Interviewer: The target is the flagellar protein FliS: MTENYIRDYMRLAYQEAVNVQRLFVDAMKSTGVKERLWAHLDAFQRNVNTMNEFMYHTSEVENAAQYVKFLEQAKLFRQLVDEKLKNHSYTKSDRDKIYDAVMALDSAMPLAL

The starting binder is a nanobody: QVQLQESGGGLVQAGGSLRLSCAASGSDLYINEMGWYRQAPGKEREFVAAIKRSGSTEYADSVKGRFTISRDNAKNTVYLQMNSLKPEDTAVYYCAVEDAFRGGRIYWGQGTQVTVSS

Computed backbone of the complex, before any changes:
Amino acid sequence: MTENYIRDYMRLAYQEAVNVQRLFVDAMKSTGVKERLWAHLDAFQRNVNTMNEFMYHTSEVENAAQYVKFLEQAKLFRQLVDEKLKNHSYTKSDRDKIYDAVMALDSAMPLAL
Amino acid sequence: QVQLQESGGGLVQAGGSLRLSCAASGSDLYINEMGWYRQAPGKEREFVAAIKRSGSTEYADSVKGRFTISRDNAKNTVYLQMNSLKPEDTAVYYCAVEDAFRGGRIYWGQGTQVTVSS
């Protein structure tokens, strides 16, 4: 039951990371889009924090190692996005790095099927 | 809503090969995971293979080394290459997908028949 909450918040965080990735290109061209990206990044962080709180208060989680890996990748994802937003620049390399970071989150998630 | 179009099933001799395809379509679609299940008459539906957007894969033990799952993220399409087919592989094969933006809901195809004759 509680692991369902951990998984649900992980999925919500991942969804927000995908939203950030999708907006990244346009955020470099528009202040309005950048504000939307920040809102999604905030939501990402809130969902990660909530996931982590459930992990802390829950004993015996079946997929604990994978959830810990996801939280580690989430920290790296946040750091990367923060860095790229500060630069106020866009390159193909920056887009590719954000994409790779989202794929690292995906790779850390337990299978749904 | 997500629509799935399966293809590639049919009748094949033991030792032969088939390639299944399943294309997902829908508005604002971001497919995390795609996979295949199968169900033989009188049996429970069983997992065959899955692939994540990242490329990570999993296979049922009964098909490892013979089946290969792959995907084309641009087309939202998953493929199952089935080699060295055995009569025991005879089943209805179902495509399954998980969309990132629909709460982790799993969508199922209509199924495609694979029949392996000896």
């Amino acid at each position: 039951m509680t692991e369902n909450y951990i998984r649900d918040y992980m999925r919500l965080a991942y969804q927000e990371a995908v939203n950030v990735q999708r907006l990244f290109v346009d955020a470099m061209k528009s202040t309005g889009v950048k504000e939307r990206l920040w809102a999604h990044l905030d939501a990402f962080q809130r969902n990660v924090n909530t996931m982590n709180e459930f992990m802390y208060h829950t004993s015996e989680v079946e997929n604990a190692a994978q959830y810990v890996k996801f939280l580690e990748q989430a920290k790296l994802f946040r750091q990367l996005v923060d860095e790229k937003l500060k630069n106020h620049s866009y390159t193909k390399s920056d887009r590719d790095k954000i994409y790779d970071a989202v794929m690292a989150l995906d790779s850390a998630m337990p299978l749904a099927l | 809503q997500v629509q799935l179009q399966e293809s590639g099933g049919g009748l094949v001799q033991a030792g032969g090969s088939l390639r299944l395809s399943c294309a997902a379509s829908g508005s604002d679609l971001y497919i995390n995971e795609m996979g295949w299940y199968r169900q033989a008459p009188g049996k429970e539906r069983e997992f065959v293979a899955a692939i994540k957007r990242s490329g990570s894969t999993e296979y049922a033990d009964s098909v490892k080394g013979r089946f290969t799952i792959s995907r084309d993220n641009a087309k939202n399409t998953v493929y199952l290459q089935m080699n060295s087919l055995k009569p025991e592989d005879t089943a209805v094969y179902y495509c399954a997908v998980e969309d990132a933006f629909r709460g982790g809901r799993i969508y199922w195809g209509q199924g495609t028949q694979v029949t392996v004759s000896s």

With residues numbered sequentially along each chain, where does the nanobody sit?

Designer: It covers a helical stretch of FliS from R11 to R22, another from Y99 to S107, and the tail from M109 to L113. Every structure and outcome here comes from computation, and no affinity is measured.

Interviewer: The first step is Y30F, in CDR1. What happens?

Designer: Predicted binding is reduced. Binder Y30 rests against target V18, but with phenylalanine the complex cannot be placed reliably. Only the hydroxyl is removed, so it presumably matters, though the V18 contact does not show why. The starting design remains the running best.

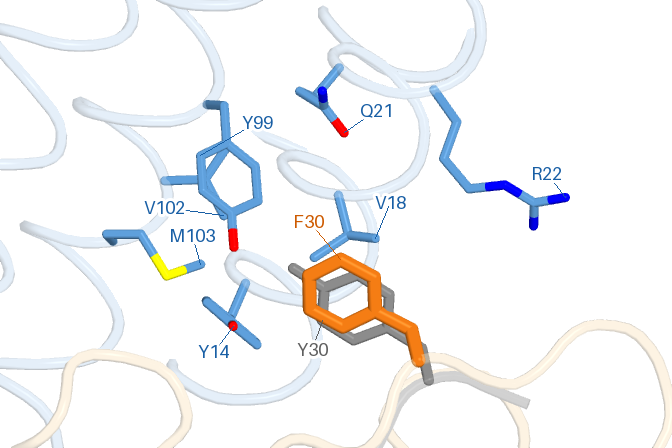
Y30F near target Y14, V18 and R22, with the old side chain gray, the new one orange and target residues blue. Dashes in these pictures mark polar contacts in a single prediction; only those that persist from model to model count as bonds in the text.

Interviewer: What about Y30D+E58M+F101T?

Designer: The modelled interface deteriorates, and the binding position becomes uncertain. Originally, binder Y30 meets target V18, E58 meets target L111, and F101 lies across target Q15, V18 and R22. Losing the aromatic rings around V18 is a plausible cause, but the swaps cannot be judged separately. None is kept.

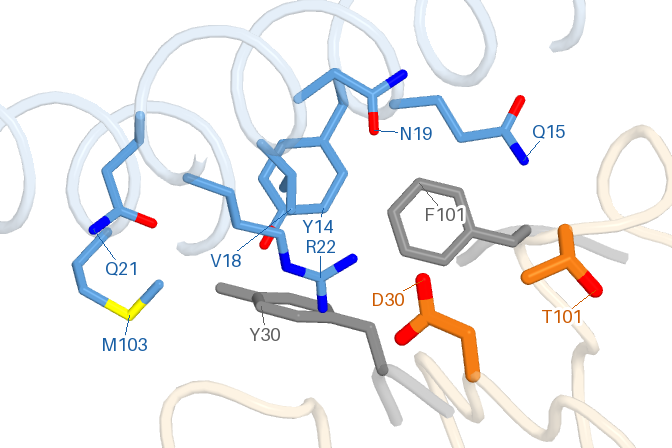
Y30D and F101T with target Y14, Q15, V18 and R22.

Interviewer: And I106M, in CDR3?

Designer: Predicted binding is unchanged. Methionine touches target L113 just as isoleucine does, so either hydrophobic shape seems acceptable. The running best keeps isoleucine.

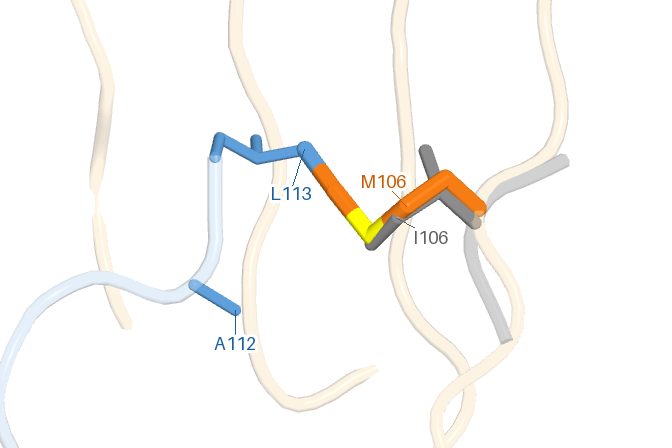
I106M beside target A112 and L113.

Interviewer: How does S56V, in CDR2, fare?

Designer: Predicted binding is greatly improved. The binder's serine only grazes target S107, whereas valine sits firmly against it. Its branched, nonpolar side chain probably fills the space better. Binder Y30 also gains contact with target R22. This becomes the running best.

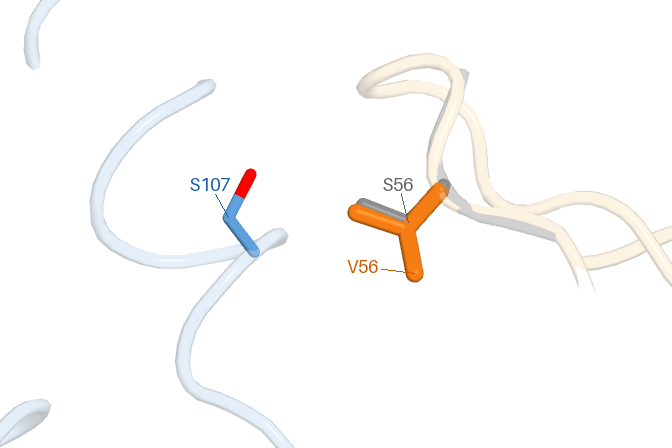
S56V beside target S107.

Interviewer: What comes of D28W+N32M+R53Y?

Designer: The modelled interface deteriorates sharply, leaving no trustworthy arrangement. In the running best, binder D28 forms a salt bridge with target R22, N32 brushes target Y14 and D106, and R53 leans on target M103. Tryptophan cannot keep that charge pair and adds bulk, but any of the swaps could be responsible. All are dropped.

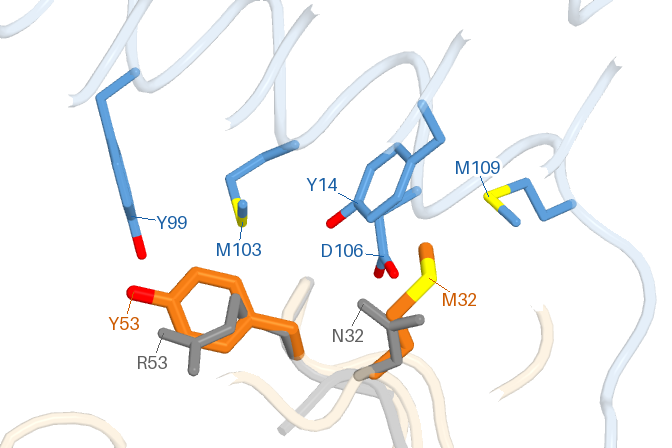
R53Y and N32M, laid onto the earlier design's pose, near target Y14, M103 and D106.

Interviewer: Staying in CDR2, what does K52T do?

Designer: Predicted binding is greatly reduced, and the model finds no dependable fit. Binder K52 hydrogen-bonds to the backbone of target D106, S107 and M109 while lying against D106 and L111. Lysine's long arm can deliver a positive charge to the carbonyls where a helix ends. Threonine is likely too short to substitute, and lysine stays.

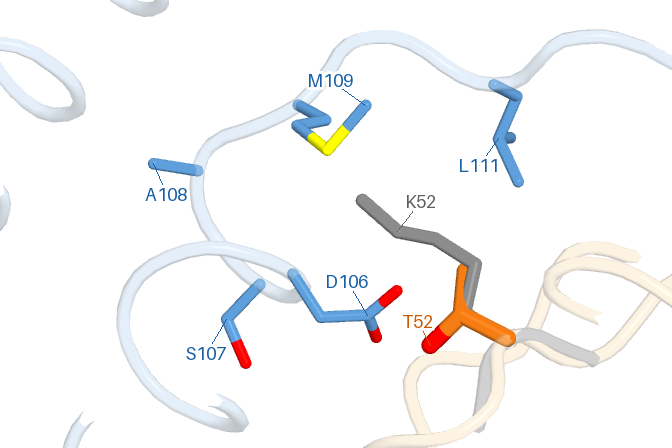
K52T, laid onto the earlier design's pose, with target D106, S107, M109 and L111.

Interviewer: How about F101W, in CDR3?

Designer: The modelled interface deteriorates. Both rings cover target Q15, V18, N19 and R22, so the larger one reaches nothing new. Binder Y30 gains a hydrogen bond to target Y14 but loses contact with target R22, and binder L29 loses its backbone hydrogen bond to that arginine. Those losses may outweigh the gain. The running best stands.

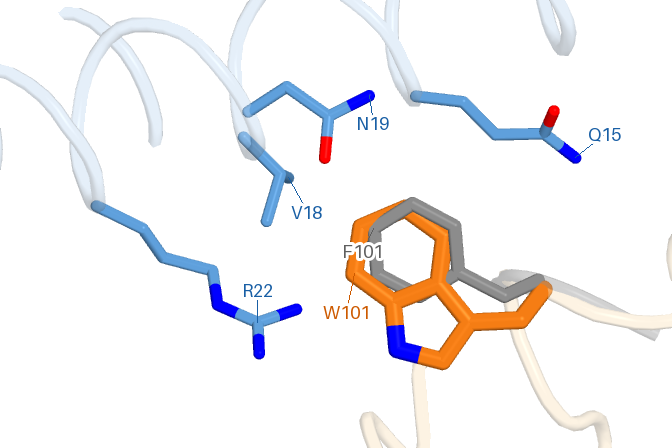
F101W with target Q15, V18, N19 and R22.

Interviewer: And N32E+A100L+F101W?

Designer: Predicted binding is improved, and all three swaps enter the running best. Binder A100 touches target Y14; leucine extends that to Q15 and V18 and keeps the backbone hydrogen bond to Q15. Where binder N32 makes only glancing contact, glutamate reaches target M109, though it lies near the like charge of target D106. Binder W101 covers target Q15, V18 and R22, and CDR1 makes the same exchange of R22 contacts for a Y14 hydrogen bond.

Since tryptophan alone is unfavorable, the gain probably involves the added packing at binder positions 32 or 100, but neither swap is isolated.

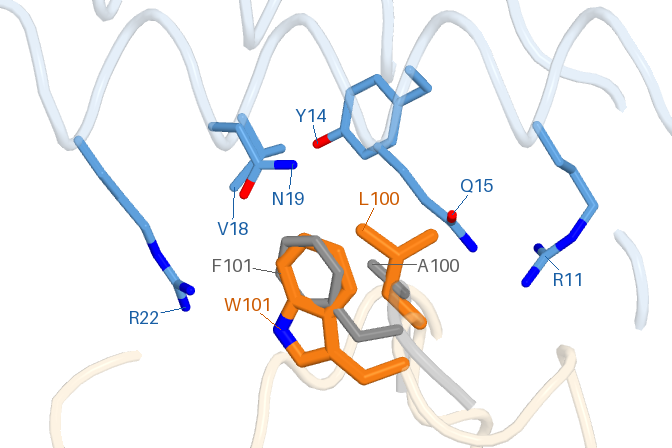
F101W and A100L with target Y14, Q15, V18 and R22.

Interviewer: Returning to binder position 56, what does V56Q give?

Designer: Predicted binding is reduced by a wide margin. Valine's close fit against target S107 gives way to faint contacts with target D106, S107 and M109. Binder E32 also loses target M109, and binder L100 loses its hydrogen bond to target Q15. With both serine and glutamine faring worse, the position seems to prefer something compact and nonpolar. Valine stays.

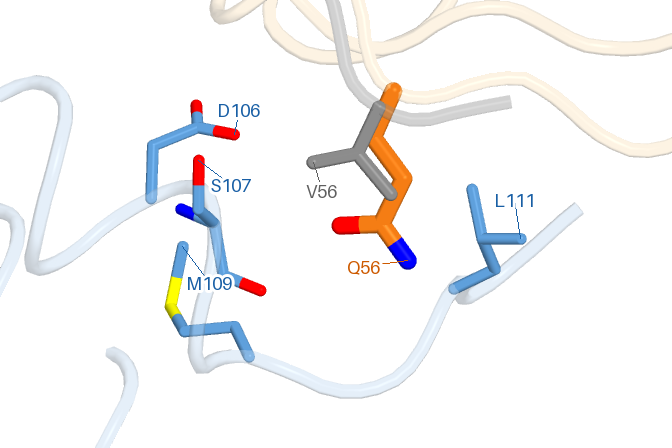
V56Q near target D106, S107 and M109.

Interviewer: What is the effect of E58G, also in CDR2?

Designer: The modelled interface improves. Glutamate presses against target L111, while glycine hardly reaches it. However, binder framework residue F47 now meets target L113, and binder E33 picks up contact with target A112. Removing a charged side chain may let the hydrophobic tail settle more comfortably. Glycine is carried forward.

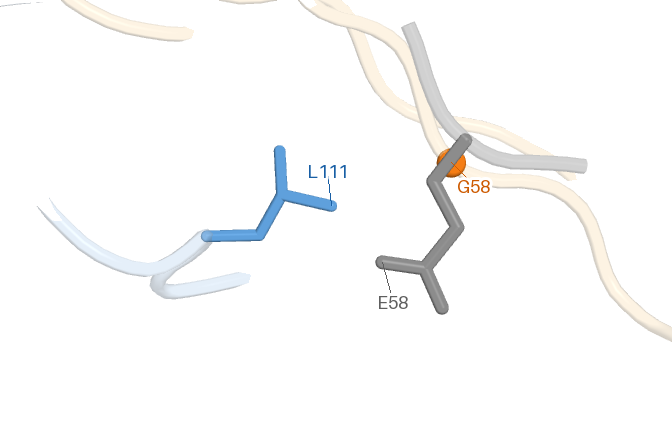
E58G beside target L111.

Interviewer: And R53V?

Designer: Predicted binding is improved, giving a new running best. Arginine touches target M103; valine touches both M103 and D106. Binder E32 also comes against target D106, and binder S54 adds a hydrogen bond to target S107. A short hydrophobic side chain suits methionine and may let the loop sit closer to the helix.

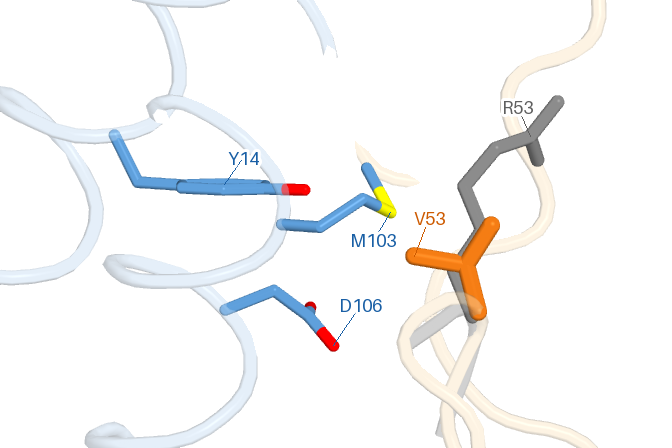
R53V with target Y14, M103 and D106.

Interviewer: What does T57D do in that loop?

Designer: The modelled interface is essentially unchanged. Threonine and aspartate both only skim target L111, so the new charge seems to have little to act on. The swap is not kept.

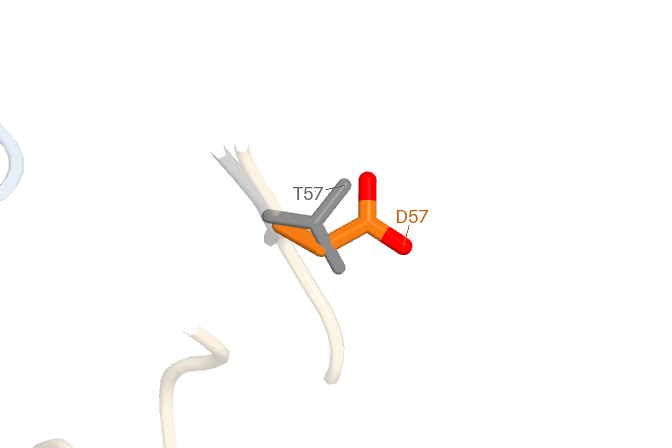
T57D, with no target residue close enough to be drawn.

Interviewer: How does E33Q, in CDR1, turn out?

Designer: Predicted binding holds level. Glutamine keeps glutamate's contacts with target A112 and L113, including the hydrogen bonds to their backbone. It loses target L111, which binder A50 now touches. Hydrogen bonding therefore seems to matter more than charge here. The running best retains glutamate.

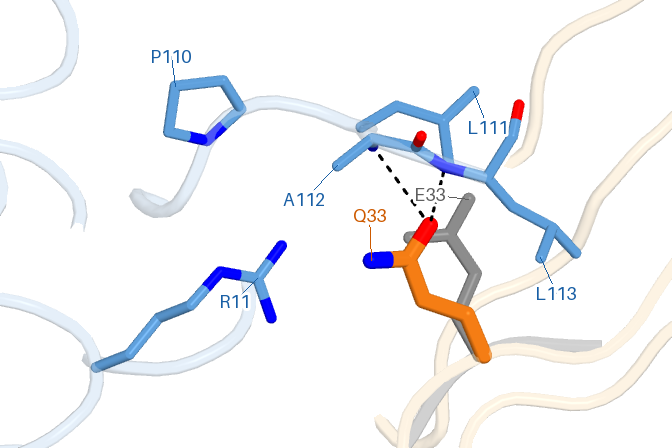
E33Q with target L111, A112 and L113.

Interviewer: What about L100I?

Designer: Predicted binding is about the same. Isoleucine also lies against target Y14, Q15 and V18 and preserves the backbone hydrogen bond to Q15. Binder L29 regains its bond to target R22 and binder E32 touches target Y14, without a clear benefit. Either branched shape apparently serves, and leucine stays.

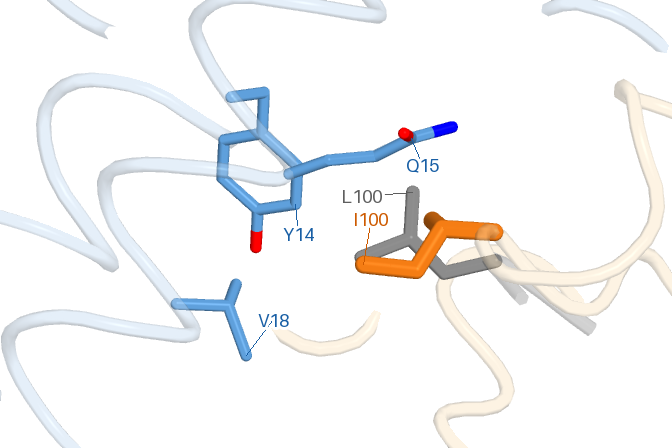
L100I with target Y14, Q15 and V18.

Interviewer: And E32G?

Designer: The modelled interface deteriorates severely. Glycine removes the like-charge pairing with target D106, but it also gives up the packing against D106 and M109 and makes no lasting contact. Binder D28 loses its salt bridge to target R22, and binder Y30 leaves target Y14, hydrogen-bonding to target Q21 instead. Glutamate's length may help hold CDR1 in place, although this does not show that its charge is useful. It is retained.

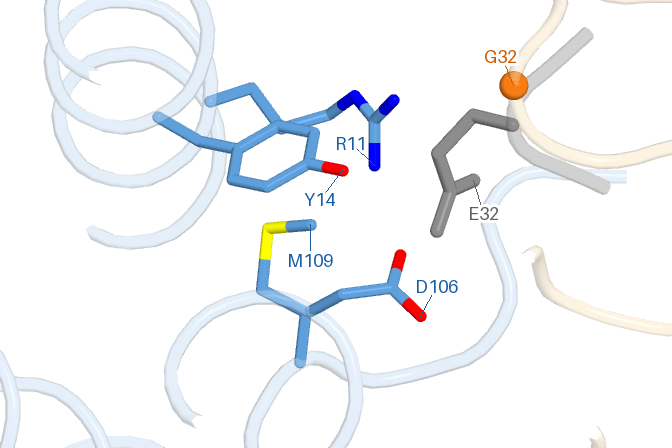
E32G near target Y14, D106 and M109.

Interviewer: What happens with the reversal W101F?

Designer: Predicted binding is unchanged. Phenylalanine still covers target Q15, V18 and N19, losing tryptophan's contact with R22. Tryptophan is thus unfavorable in the earlier design and neutral in this one, suggesting that ring preference depends on the neighbors. The running best keeps W101.

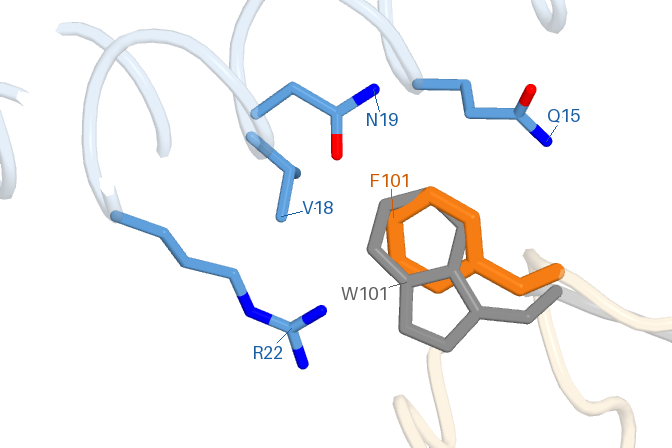
W101F with target Q15, V18, N19 and R22.

Interviewer: How does I106V fare?

Designer: The modelled interface comes out much the same. The shorter valine loses steady contact with target L113, while binder framework residue Y37 gains a hydrogen bond to that leucine's backbone. With methionine also tolerated earlier, this contact looks dispensable. Isoleucine remains.

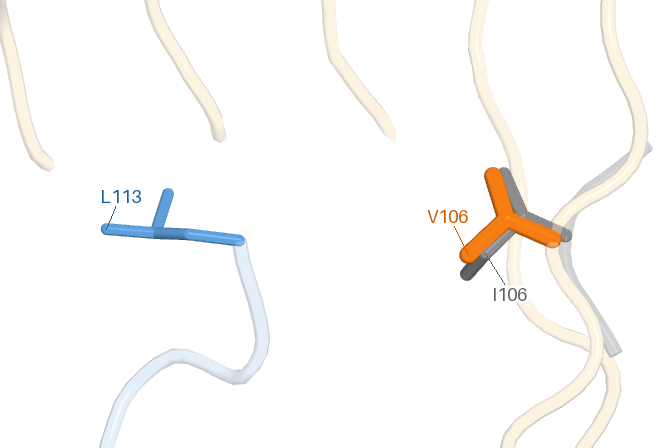
I106V near target L113.

Interviewer: And T57Y?

Designer: There is no clear change in predicted binding. Tyrosine, like threonine, scarcely reaches target L111. Neither charge nor bulk makes a difference here, so the side chain probably points away from the interface. Threonine stays.

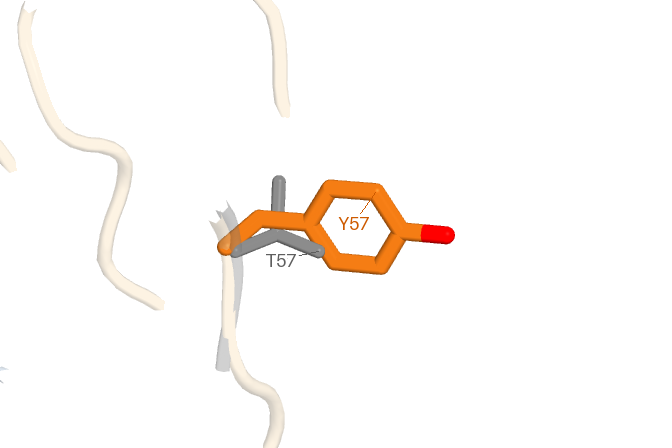
T57Y, with no target residue near enough to be shown.

Interviewer: Which design is best overall?

Designer: The one carrying N32E+R53V+S56V+E58G+A100L+F101W. Its predicted binding is greatly improved over the start, and its interface is modelled with confidence. Its sequence is: QVQLQESGGGLVQAGGSLRLSCAASGSDLYIEEMGWYRQAPGKEREFVAAIKVSGVTGYADSVKGRFTISRDNAKNTVYLQMNSLKPEDTAVYYCAVEDLWRGGRIYWGQGTQVTVSS

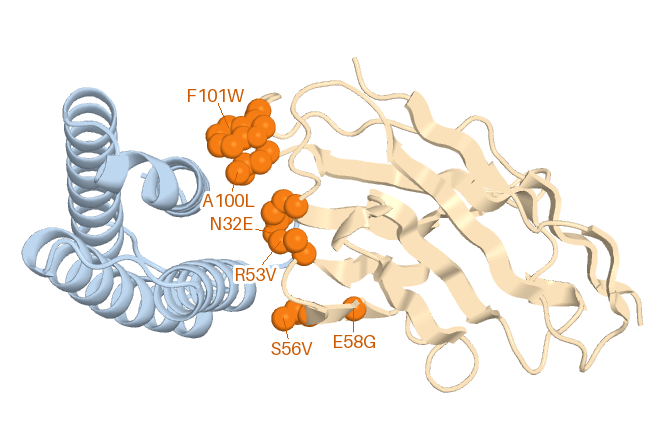
The whole final complex, with the target pale blue, the binder pale orange and the side chains that differ from the start as orange spheres.

Interviewer: What does this target want from a binder?

Designer: Along the target's R11 to R22 helix, the predictions favor tyrosine at binder position 30, leucine or isoleucine at 100, and an aromatic ring at 101. Binder D28 and E98 flank these with salt bridges to target R22 and R11, though neither is tested alone.

Around target M103 to M109, they favor compact valines at binder positions 53 and 56, a lysine at 52 that reaches the target backbone, and a side chain at 32 long enough to meet M109. Binder S54 supplies hydrogen bonds there throughout.

At the target's tail, they favor glutamate or glutamine at binder position 33 and glycine over glutamate at 58, with binder Y37, F47, A50 and A96 surrounding target L113. Binder positions 57 and 106 tolerate the swaps tried. The changes to avoid, by these predictions, are removing the binder's Y30 hydroxyl, shortening K52, putting a polar side chain at 56, and cutting position 32 down to glycine.